The surface that this nanobody covered on large ribosomal subunit protein bL21 was made mostly of β-strands, with hydrophobic side chains exposed among charged ones and backbone available for hydrogen bonding. All the structures and binding outcomes described here came from computation, and none was measured.

Target sequence: MSYAIVQISGKQYKVSEGDKITVARLEAEEGETVKITDVLLASNGTDVKIGEPLVAGAEVSIRITEHNRAPKIRVAKFKSKSKYRKVNGHKQLQTLVEVIKIKA

Starting nanobody: QVQLVESGGGLVQAGGSLRLSCAASGATSNIVVWTWFRQAPGKEREFVAAVLVENNTPTYLPSVKGRFTISRDNAKNTVYLQMSSLKPEDTAVYYCGGFVAGPGNPHELTYYWGQGTQVTVSS

Here is the predicted structure of the unmutated complex.
């Protein structure tokens, strides 16, 4: 089973062909196909290519399905010896994509 | 947050064997890919092995395929690297790592890695 790990807007994602996933907002328009060349790892189940830092010649084609805002997220966090709580009421900008093809 | 601690390194003669262990602690339930990398002095970090948790599929650096085996113990949140037929060229610091899925989006990953364990293979 083939998969890749890609970087989009500073975040890493595990993707396989046919996946429908939510990523950080992309600038492309709905319906467009975007090629992601920031591929950190690509595997076809028997071989793996590992980036140094990126896998040369690798790309993942994704189709933009929808731009939207994430639901509000309520987060309580504790750090070290201090109690720290942060509640995030703002929606994150997100893009829903379909993974069309992994070329490695 | 996940913390990874390697162990099992040491000095071994060529042809010998070692088993490395990597124990994970913290928010470990969402590790989706375990990795081993190594770095020899003066060289760039080199991929050694990985296992995809979903279907337990391992992959290996070609030069170690057939000599090294990656395996997991889910109950202990531990990954192993069984190394056999060791060569002086295998001398390096070995690092365990893991790609961890976030709680809100299982496809969004963060990579964590340990401090490494030294493996020295003498001729």
């Amino acid at each position: 089973m083939s998969y890749a790990i890609v970087q989009i807007s500073g975040k890493q994602y595990k993707v396989s062909e046919g996946d429908k996933i939510t990523v950080a907002r992309l600038e492309a328009e709905e319906g467009e196909t975007v090629k992601i060349t920031d591929v950190l790892l690509a595997s076809n189940g028997t071989d793996v290519k590992i980036g140094e830092p990126l896998v040369a010649g690798a790309e993942v084609s994704i189709r933009i399905t929808e731009h939207n805002r994430a639901p509000k997220i309520r987060v309580a966090k504790f750090k070290s010896k201090s109690k720290y709580r942060k509640v995030n009421g703002h929606k994150q900008l997100q893009t829903l994509v379909e993974v069309i093809k992994i070329k490695a | 947050q996940v913390q990874l601690v390697e162990s099992g390194g040491g000095l071994v003669q060529a042809g010998g064997s070692l088993r490395l262990s990597c124990a994970a602690s913290g928010a470990t339930s969402n590790i989706v890919v375990w990795t081993w990398f190594r770095q020899a002095p003066g060289k760039e970090r080199e991929f050694v092995a990985a296992v995809l948790v979903e279907n337990n599929t391992p992959t290996y650096l070609p030069s170690v395929k057939g000599r090294f085996t990656i395996s997991r113990d889910n109950a202990k949140n531990t990954v192993y690297l069984q190394m056999s037929s060791l060569k002086p060229e295998d001398t390096a610091v070995y690092y365990c790592g893991g790609f961890v899925a976030g709680p809100g989006n299982p496809h969004e990953l963060t990579y964590y890695w340990g401090q490494g364990t030294q493996v020295t293979v003498s001729s």

Residues are numbered sequentially along each chain, without an antibody numbering scheme. At the start, the binder's CDR3 ran along the target strand from Lys11 to Lys14, with His107 and Leu109 pairing backbone to backbone with target Lys14 and Gln12. Nearby, binder Phe99 rested against target Ile5. The binder's CDR2 and its framework residues Phe37 and Phe47 covered a neighbouring patch that included target Tyr3, Val48 and Ile50. Each mutant was built on the working design, the best up to that point, and compared with it.

The first mutant, Thr59Arg, was predicted to bind far better. In CDR2, the threonine had simply leaned against target Val48. Arginine kept that contact, hydrogen-bonded to the Val48 backbone and formed a salt bridge with target Asp47. Its long stem and charged tip probably suited a spot where a hydrophobic residue sits beside an acid. The backbone of binder Phe47 also gained a hydrogen bond to target Glu52. This mutant became the working design.

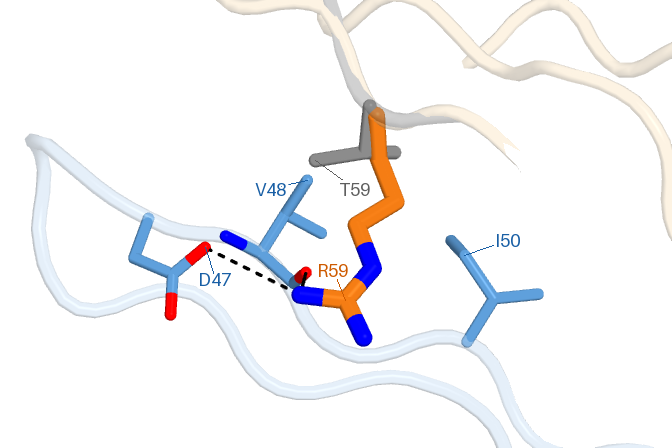
Thr59Arg near target Asp47, Val48 and Ile50, with the old binder laid onto the new pose, the old side chain gray, the new one orange and target residues blue. Only one of the repeated predictions is pictured each time, with dashes for its possible hydrogen bonds; the text follows the consensus of the predictions, so the two can differ.

With Glu108Tyr, in CDR3, predicted binding was far weaker. The glutamate had formed a salt bridge with target Lys11 while lying against Tyr13. Tyrosine touched both but carried no charge, and the binder's Phe47 lost its bond to Glu52. A bulky neutral ring seemed a poor replacement for an acid beside this lysine.

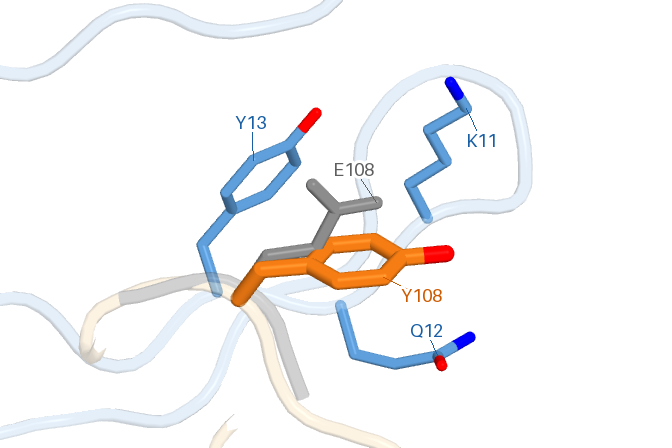
Glu108Tyr with target Lys11, Gln12 and Tyr13.

Thr110Tyr ranked far worse. Both the old and the new CDR3 side chain only grazed target Gln12, so local contacts did not explain the drop. Farther away, binder Arg59 lost its salt bridge and Phe47 its hydrogen bond, which may reflect a shift in how the nanobody sat.

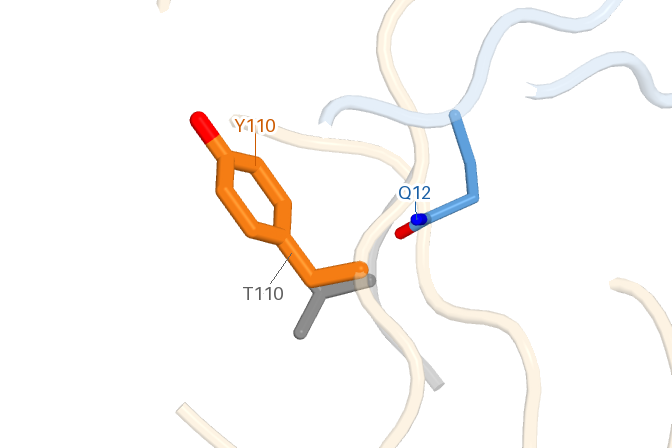
Thr110Tyr beside target Gln12.

The double swap Glu108Asp/Leu109Met left predicted binding about the same. The shorter aspartate gave up the salt bridge to target Lys11 and only brushed Gln12 and Tyr13. Methionine reproduced the leucine's contacts with target Ile5, Gln12, Tyr13 and Lys14, including the backbone pairing. Elsewhere, binder Phe99 reached target Leu41 and His107 reached Asp19, while binder Leu52 left Tyr3. The salt bridge therefore looked dispensable, at least in this combination, which retained the negative charge. Neither swap was kept.

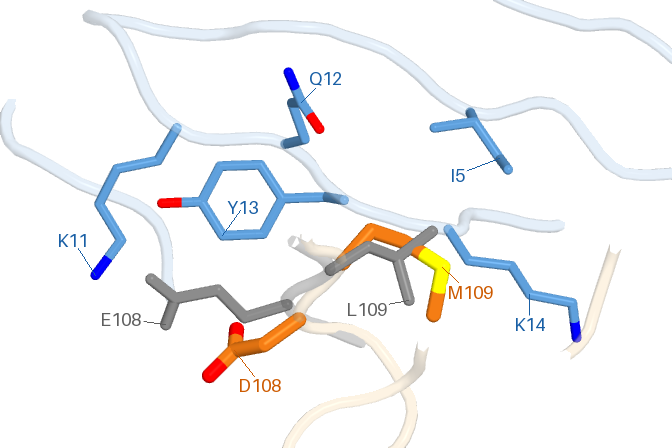
Glu108Asp/Leu109Met with target Ile5, Lys11, Gln12, Tyr13 and Lys14.

Phe99Gln was predicted to bind far more weakly. In the working design, this CDR3 phenylalanine lay against target Ile5 and Leu40, and a flexible polar amide would be expected to cover them poorly. The mutant could not be placed reliably on the target, so its contacts remained unknown.

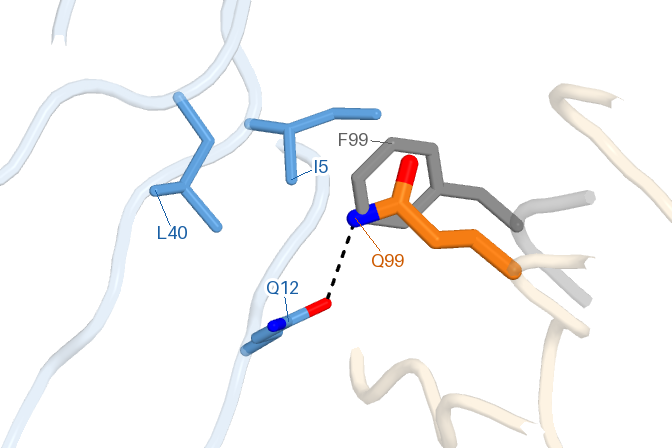
Phe99Gln with target Ile5, Gln12 and Leu40.

Predicted binding was also far weaker for His107Ser. Beyond its backbone pairing with target Lys14, the histidine had made a further hydrogen bond to that residue's backbone and rested against Ile21. Serine kept only the pairing, probably being too short for the rest, and the bond from binder Phe47 to Glu52 disappeared.

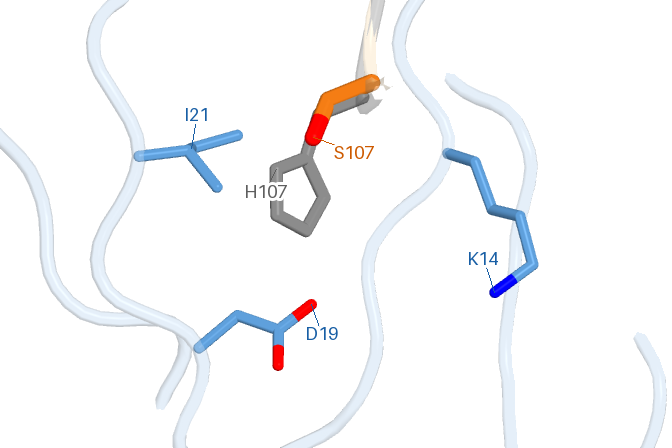
His107Ser with target Lys14, Asp19 and Ile21.

In CDR2, Leu52Tyr ranked far worse. Leucine had touched both Tyr3 and Val48 of the target, whereas tyrosine touched only Tyr3. The binder's Arg59 salt bridge and Phe47 hydrogen bond went too, suggesting that the larger ring fitted badly and unsettled its surroundings.

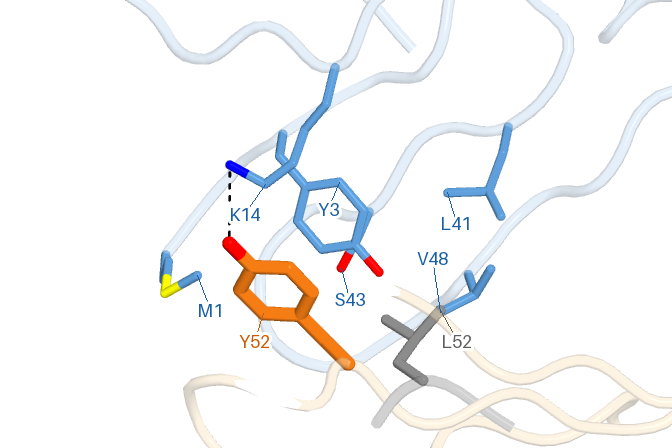
Leu52Tyr among target Met1, Tyr3, Lys14, Leu41, Ser43 and Val48.

The Asn105Leu mutant was predicted to bind far worse. In the working design, this CDR3 asparagine made only glancing contact with target Thr22, while leucine nestled against Tyr13, Thr22, Val23 and Gln94. Binder Phe47 again lost its hydrogen bond, but the contacts offered no clear explanation. Touching more of the target was not enough to improve the prediction.

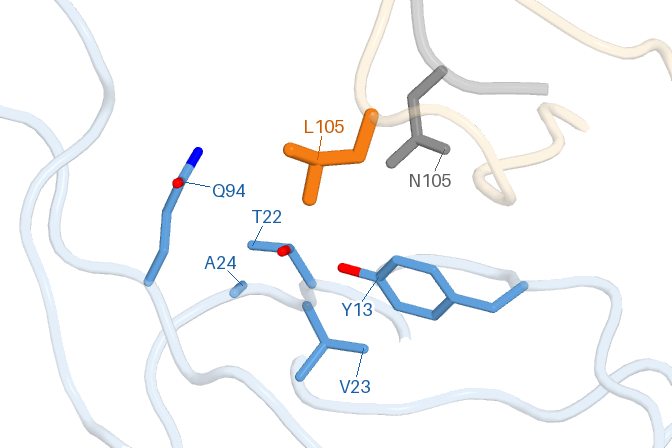
Asn105Leu with target Tyr13, Thr22, Val23, Ala24 and Gln94.

Leu52Ile gave far weaker predicted binding. Like tyrosine, isoleucine kept target Tyr3 and lost Val48. The binder also lost the contact from Ala50 to Ile50 and the hydrogen bonds from Asn55 to the Gly45 backbone and from Phe47 to Glu52. Since isoleucine matches leucine in size and hydrophobicity but branches closer to the backbone, shape seemed to matter here.

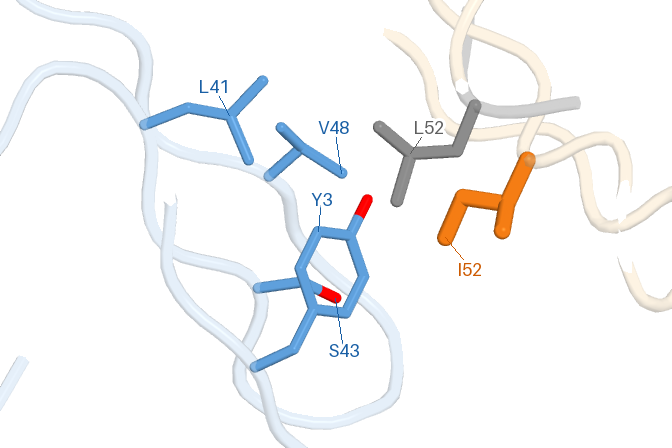
Leu52Ile with target Tyr3, Leu41, Ser43 and Val48.

Phe99Asn/Glu108Tyr ranked far worse. Asparagine traded the ring's contacts with target Ile5 and Leu40 for a hydrogen bond to Gln12, and tyrosine again lay against Lys11 and Tyr13 without a salt bridge. Binder His107 picked up target Asp19, while Phe47 lost its bond to Glu52. Glu108Tyr had been very costly alone, so the asparagine's share could not be judged.

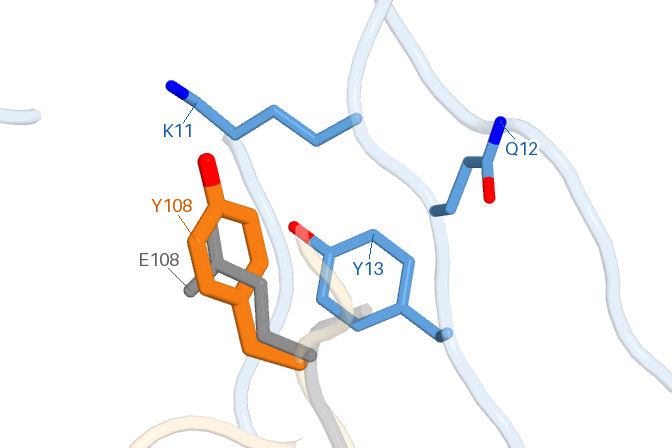
The Glu108Tyr swap of this pair, with target Lys11, Gln12 and Tyr13.

His107Thr was predicted to bind far more weakly, and its position on the target was too uncertain for contacts to be read. Like serine, threonine holds its hydroxyl close to the main chain, so it may have lacked the histidine's reach toward target Ile21 and the Lys14 backbone.

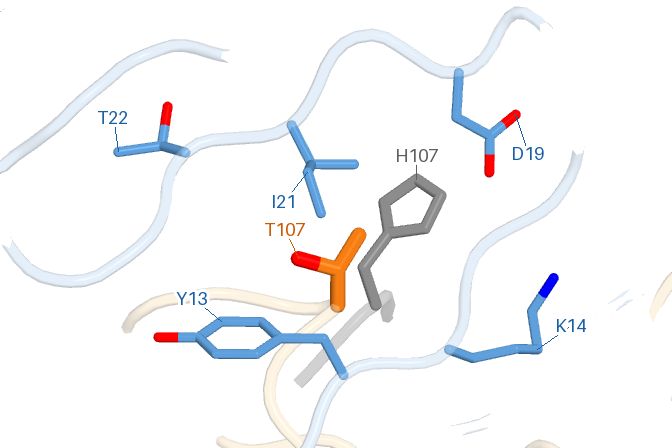
His107Thr with target Tyr13, Lys14, Asp19, Ile21 and Thr22.

For Phe99His, predicted binding was essentially unchanged. Histidine stayed against target Ile5, let go of Leu40 and hydrogen-bonded to Gln12. Set beside the glutamine result, this suggested that polarity was acceptable here when it came on a flat ring. The working design kept its phenylalanine.

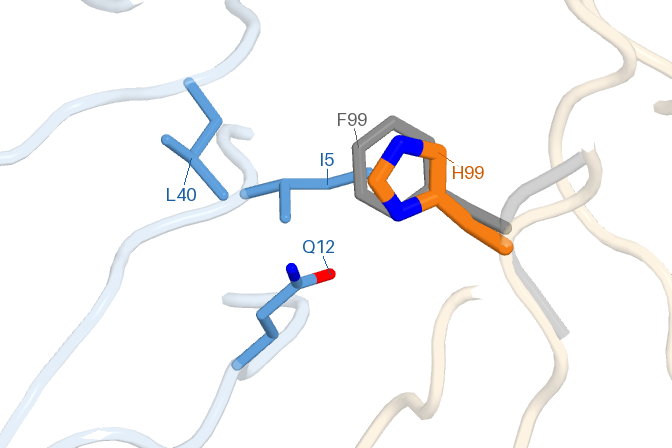
Phe99His with target Ile5, Gln12 and Leu40.

Ala50Trp ranked far worse. The small CDR2 alanine had touched target Ile50, and tryptophan reached Val48 as well. However, binder Phe47 lost its hold on target Glu52, binder Asn55 lost its bond to the Gly45 backbone, and binder Glu46 came close to the like charge of Glu52. The indole was probably too large to fit without displacing its neighbours.

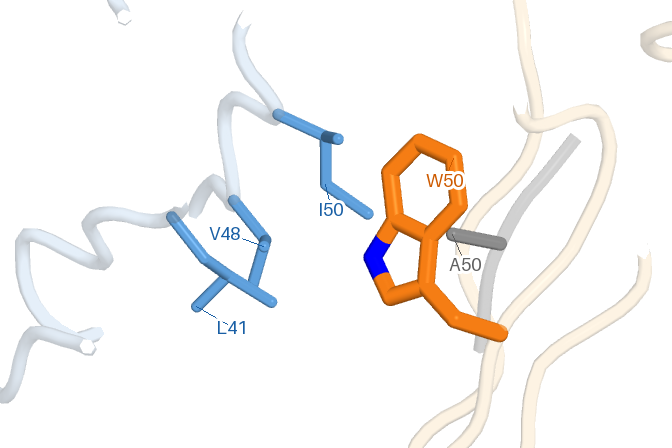
Ala50Trp with target Leu41, Val48 and Ile50.

With Phe99Pro, the nanobody was predicted to bind far worse. Proline retained target Ile5 but neither reached Leu40 nor bonded to Gln12. Binder Tyr111 gained contact with Gln12, while Leu52 left target Tyr3 and Phe47 lost its hydrogen bond. Proline's small ring likely covered too little, and it may also have strained the base of CDR3.

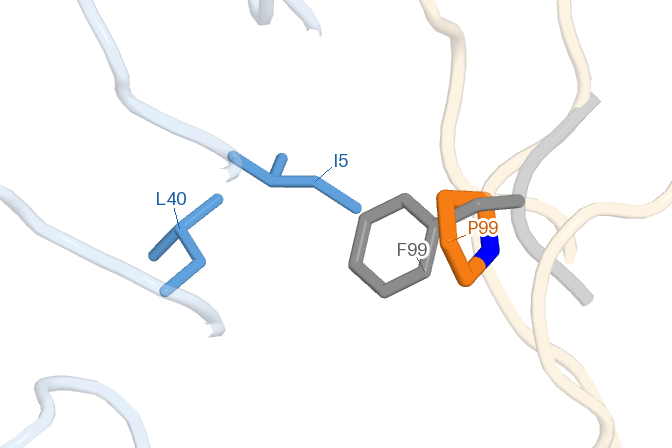
Phe99Pro with target Ile5 and Leu40.

Gly104Pro ranked about level with the working design and was not adopted. Neither residue made lasting contact with the target, and this part of CDR3 apparently tolerated a stiffer backbone without benefiting from it.

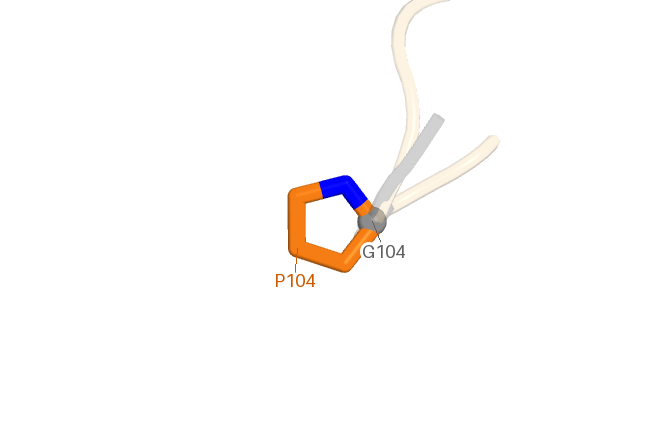
Gly104Pro, with no target residue near enough to be drawn.

His107Asn made little difference to predicted binding. Asparagine preserved the backbone pairing, the further hydrogen bond to the target's Lys14 backbone and the contact with Ile21. Its amide nitrogen can sit at much the same reach as a histidine ring nitrogen, which could explain why it substituted where serine and threonine had not. Histidine stayed in the working design.

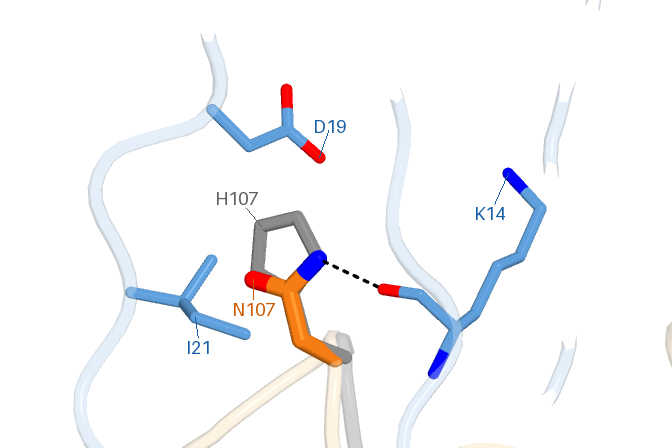
His107Asn with target Lys14, Asp19 and Ile21.

Pro58Phe was predicted to bind better. Old and new residues alike only skimmed target Val48, but their CDR2 neighbours gained contacts: binder Leu52 with target Leu41, Thr57 with Val48, and Glu54 with Lys14 through a salt bridge. The benefit was probably indirect, with the loop settling differently once the proline was replaced. The swap joined Arg59 in the working design.

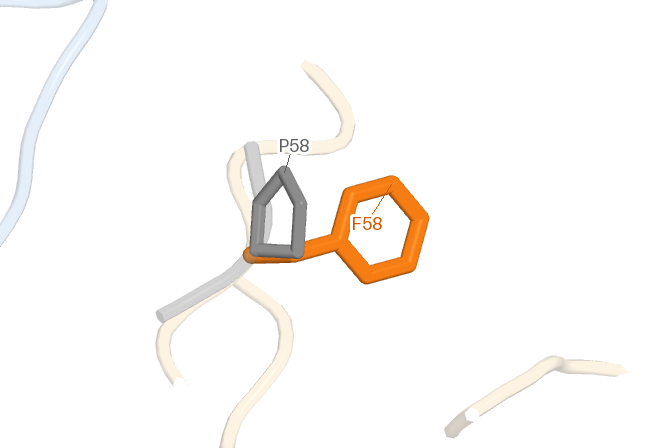
Pro58Phe, with no target residue close enough to appear.

Thr57Leu/Phe99Trp was predicted to bind more tightly still. In CDR2, leucine gave up the threonine's hydrogen bond to the target's Gly45 backbone, kept Asp47 and Val48, and added contact with Thr46. Tryptophan covered target Ile5 and Leu40 as phenylalanine had, and hydrogen-bonded to Gln12 as histidine had. Binder Leu52 lost Leu41, and Leu109 no longer packed against Gln12, though their backbone pairing held. Either swap could have supplied the gain, since neither was tried alone, and both were kept.

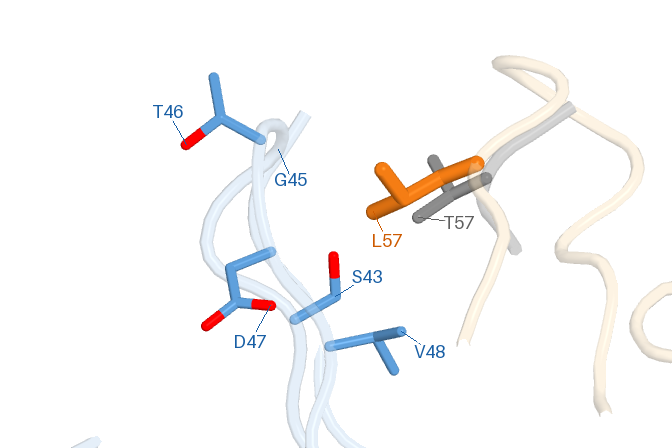
The Thr57Leu swap of this pair, with target Ser43, Gly45, Thr46, Asp47 and Val48.

The best design overall thus carried Thr57Leu/Pro58Phe/Thr59Arg/Phe99Trp. It was predicted to bind far better than the starting nanobody, and its interface was modelled with confidence.

Final sequence: QVQLVESGGGLVQAGGSLRLSCAASGATSNIVVWTWFRQAPGKEREFVAAVLVENNLFRYLPSVKGRFTISRDNAKNTVYLQMSSLKPEDTAVYYCGGWVAGPGNPHELTYYWGQGTQVTVSS

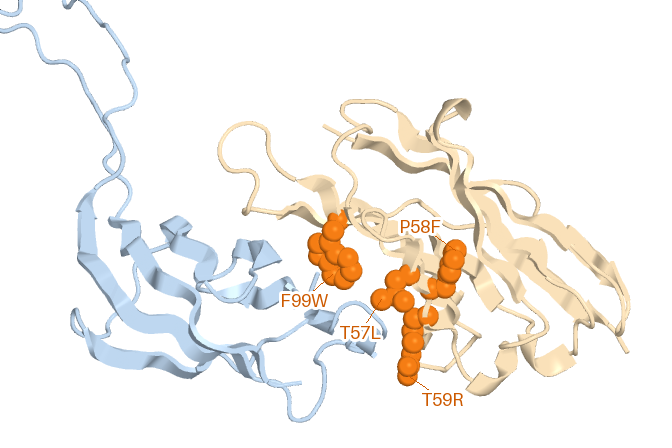
The whole final complex, with the target pale blue, the binder pale orange and the side chains that differ from the start as orange spheres.

Along the target's Lys11 to Lys14 strand, the predictions favored a CDR3 that paired through its backbone at binder positions 107 and 109. They preferred histidine or asparagine at 107, long enough to reach target Ile21, and an aromatic ring at 99 over Ile5, ideally perhaps one that could also bond to Gln12. Leucine with glutamate served at 109 and 108, as did methionine with aspartate, pointing to a hydrophobic side chain next to an acid.

Around target Asp47, Val48 and Ile50, the clearest predicted gain came from arginine at binder position 59. The models also favored phenylalanine over proline at 58, leucine at 52, a small residue at 50 and, in company with Trp99, leucine at 57. They disfavored glutamine or proline at 99, short hydroxyl side chains at 107, isoleucine at 52, leucine at 105, tryptophan at 50 and tyrosine at 52, 108 or 110. Many of those mutants lost the bond from binder Phe47 to target Glu52, so a new local contact was worth little in the predictions unless the rest of the interface stayed seated.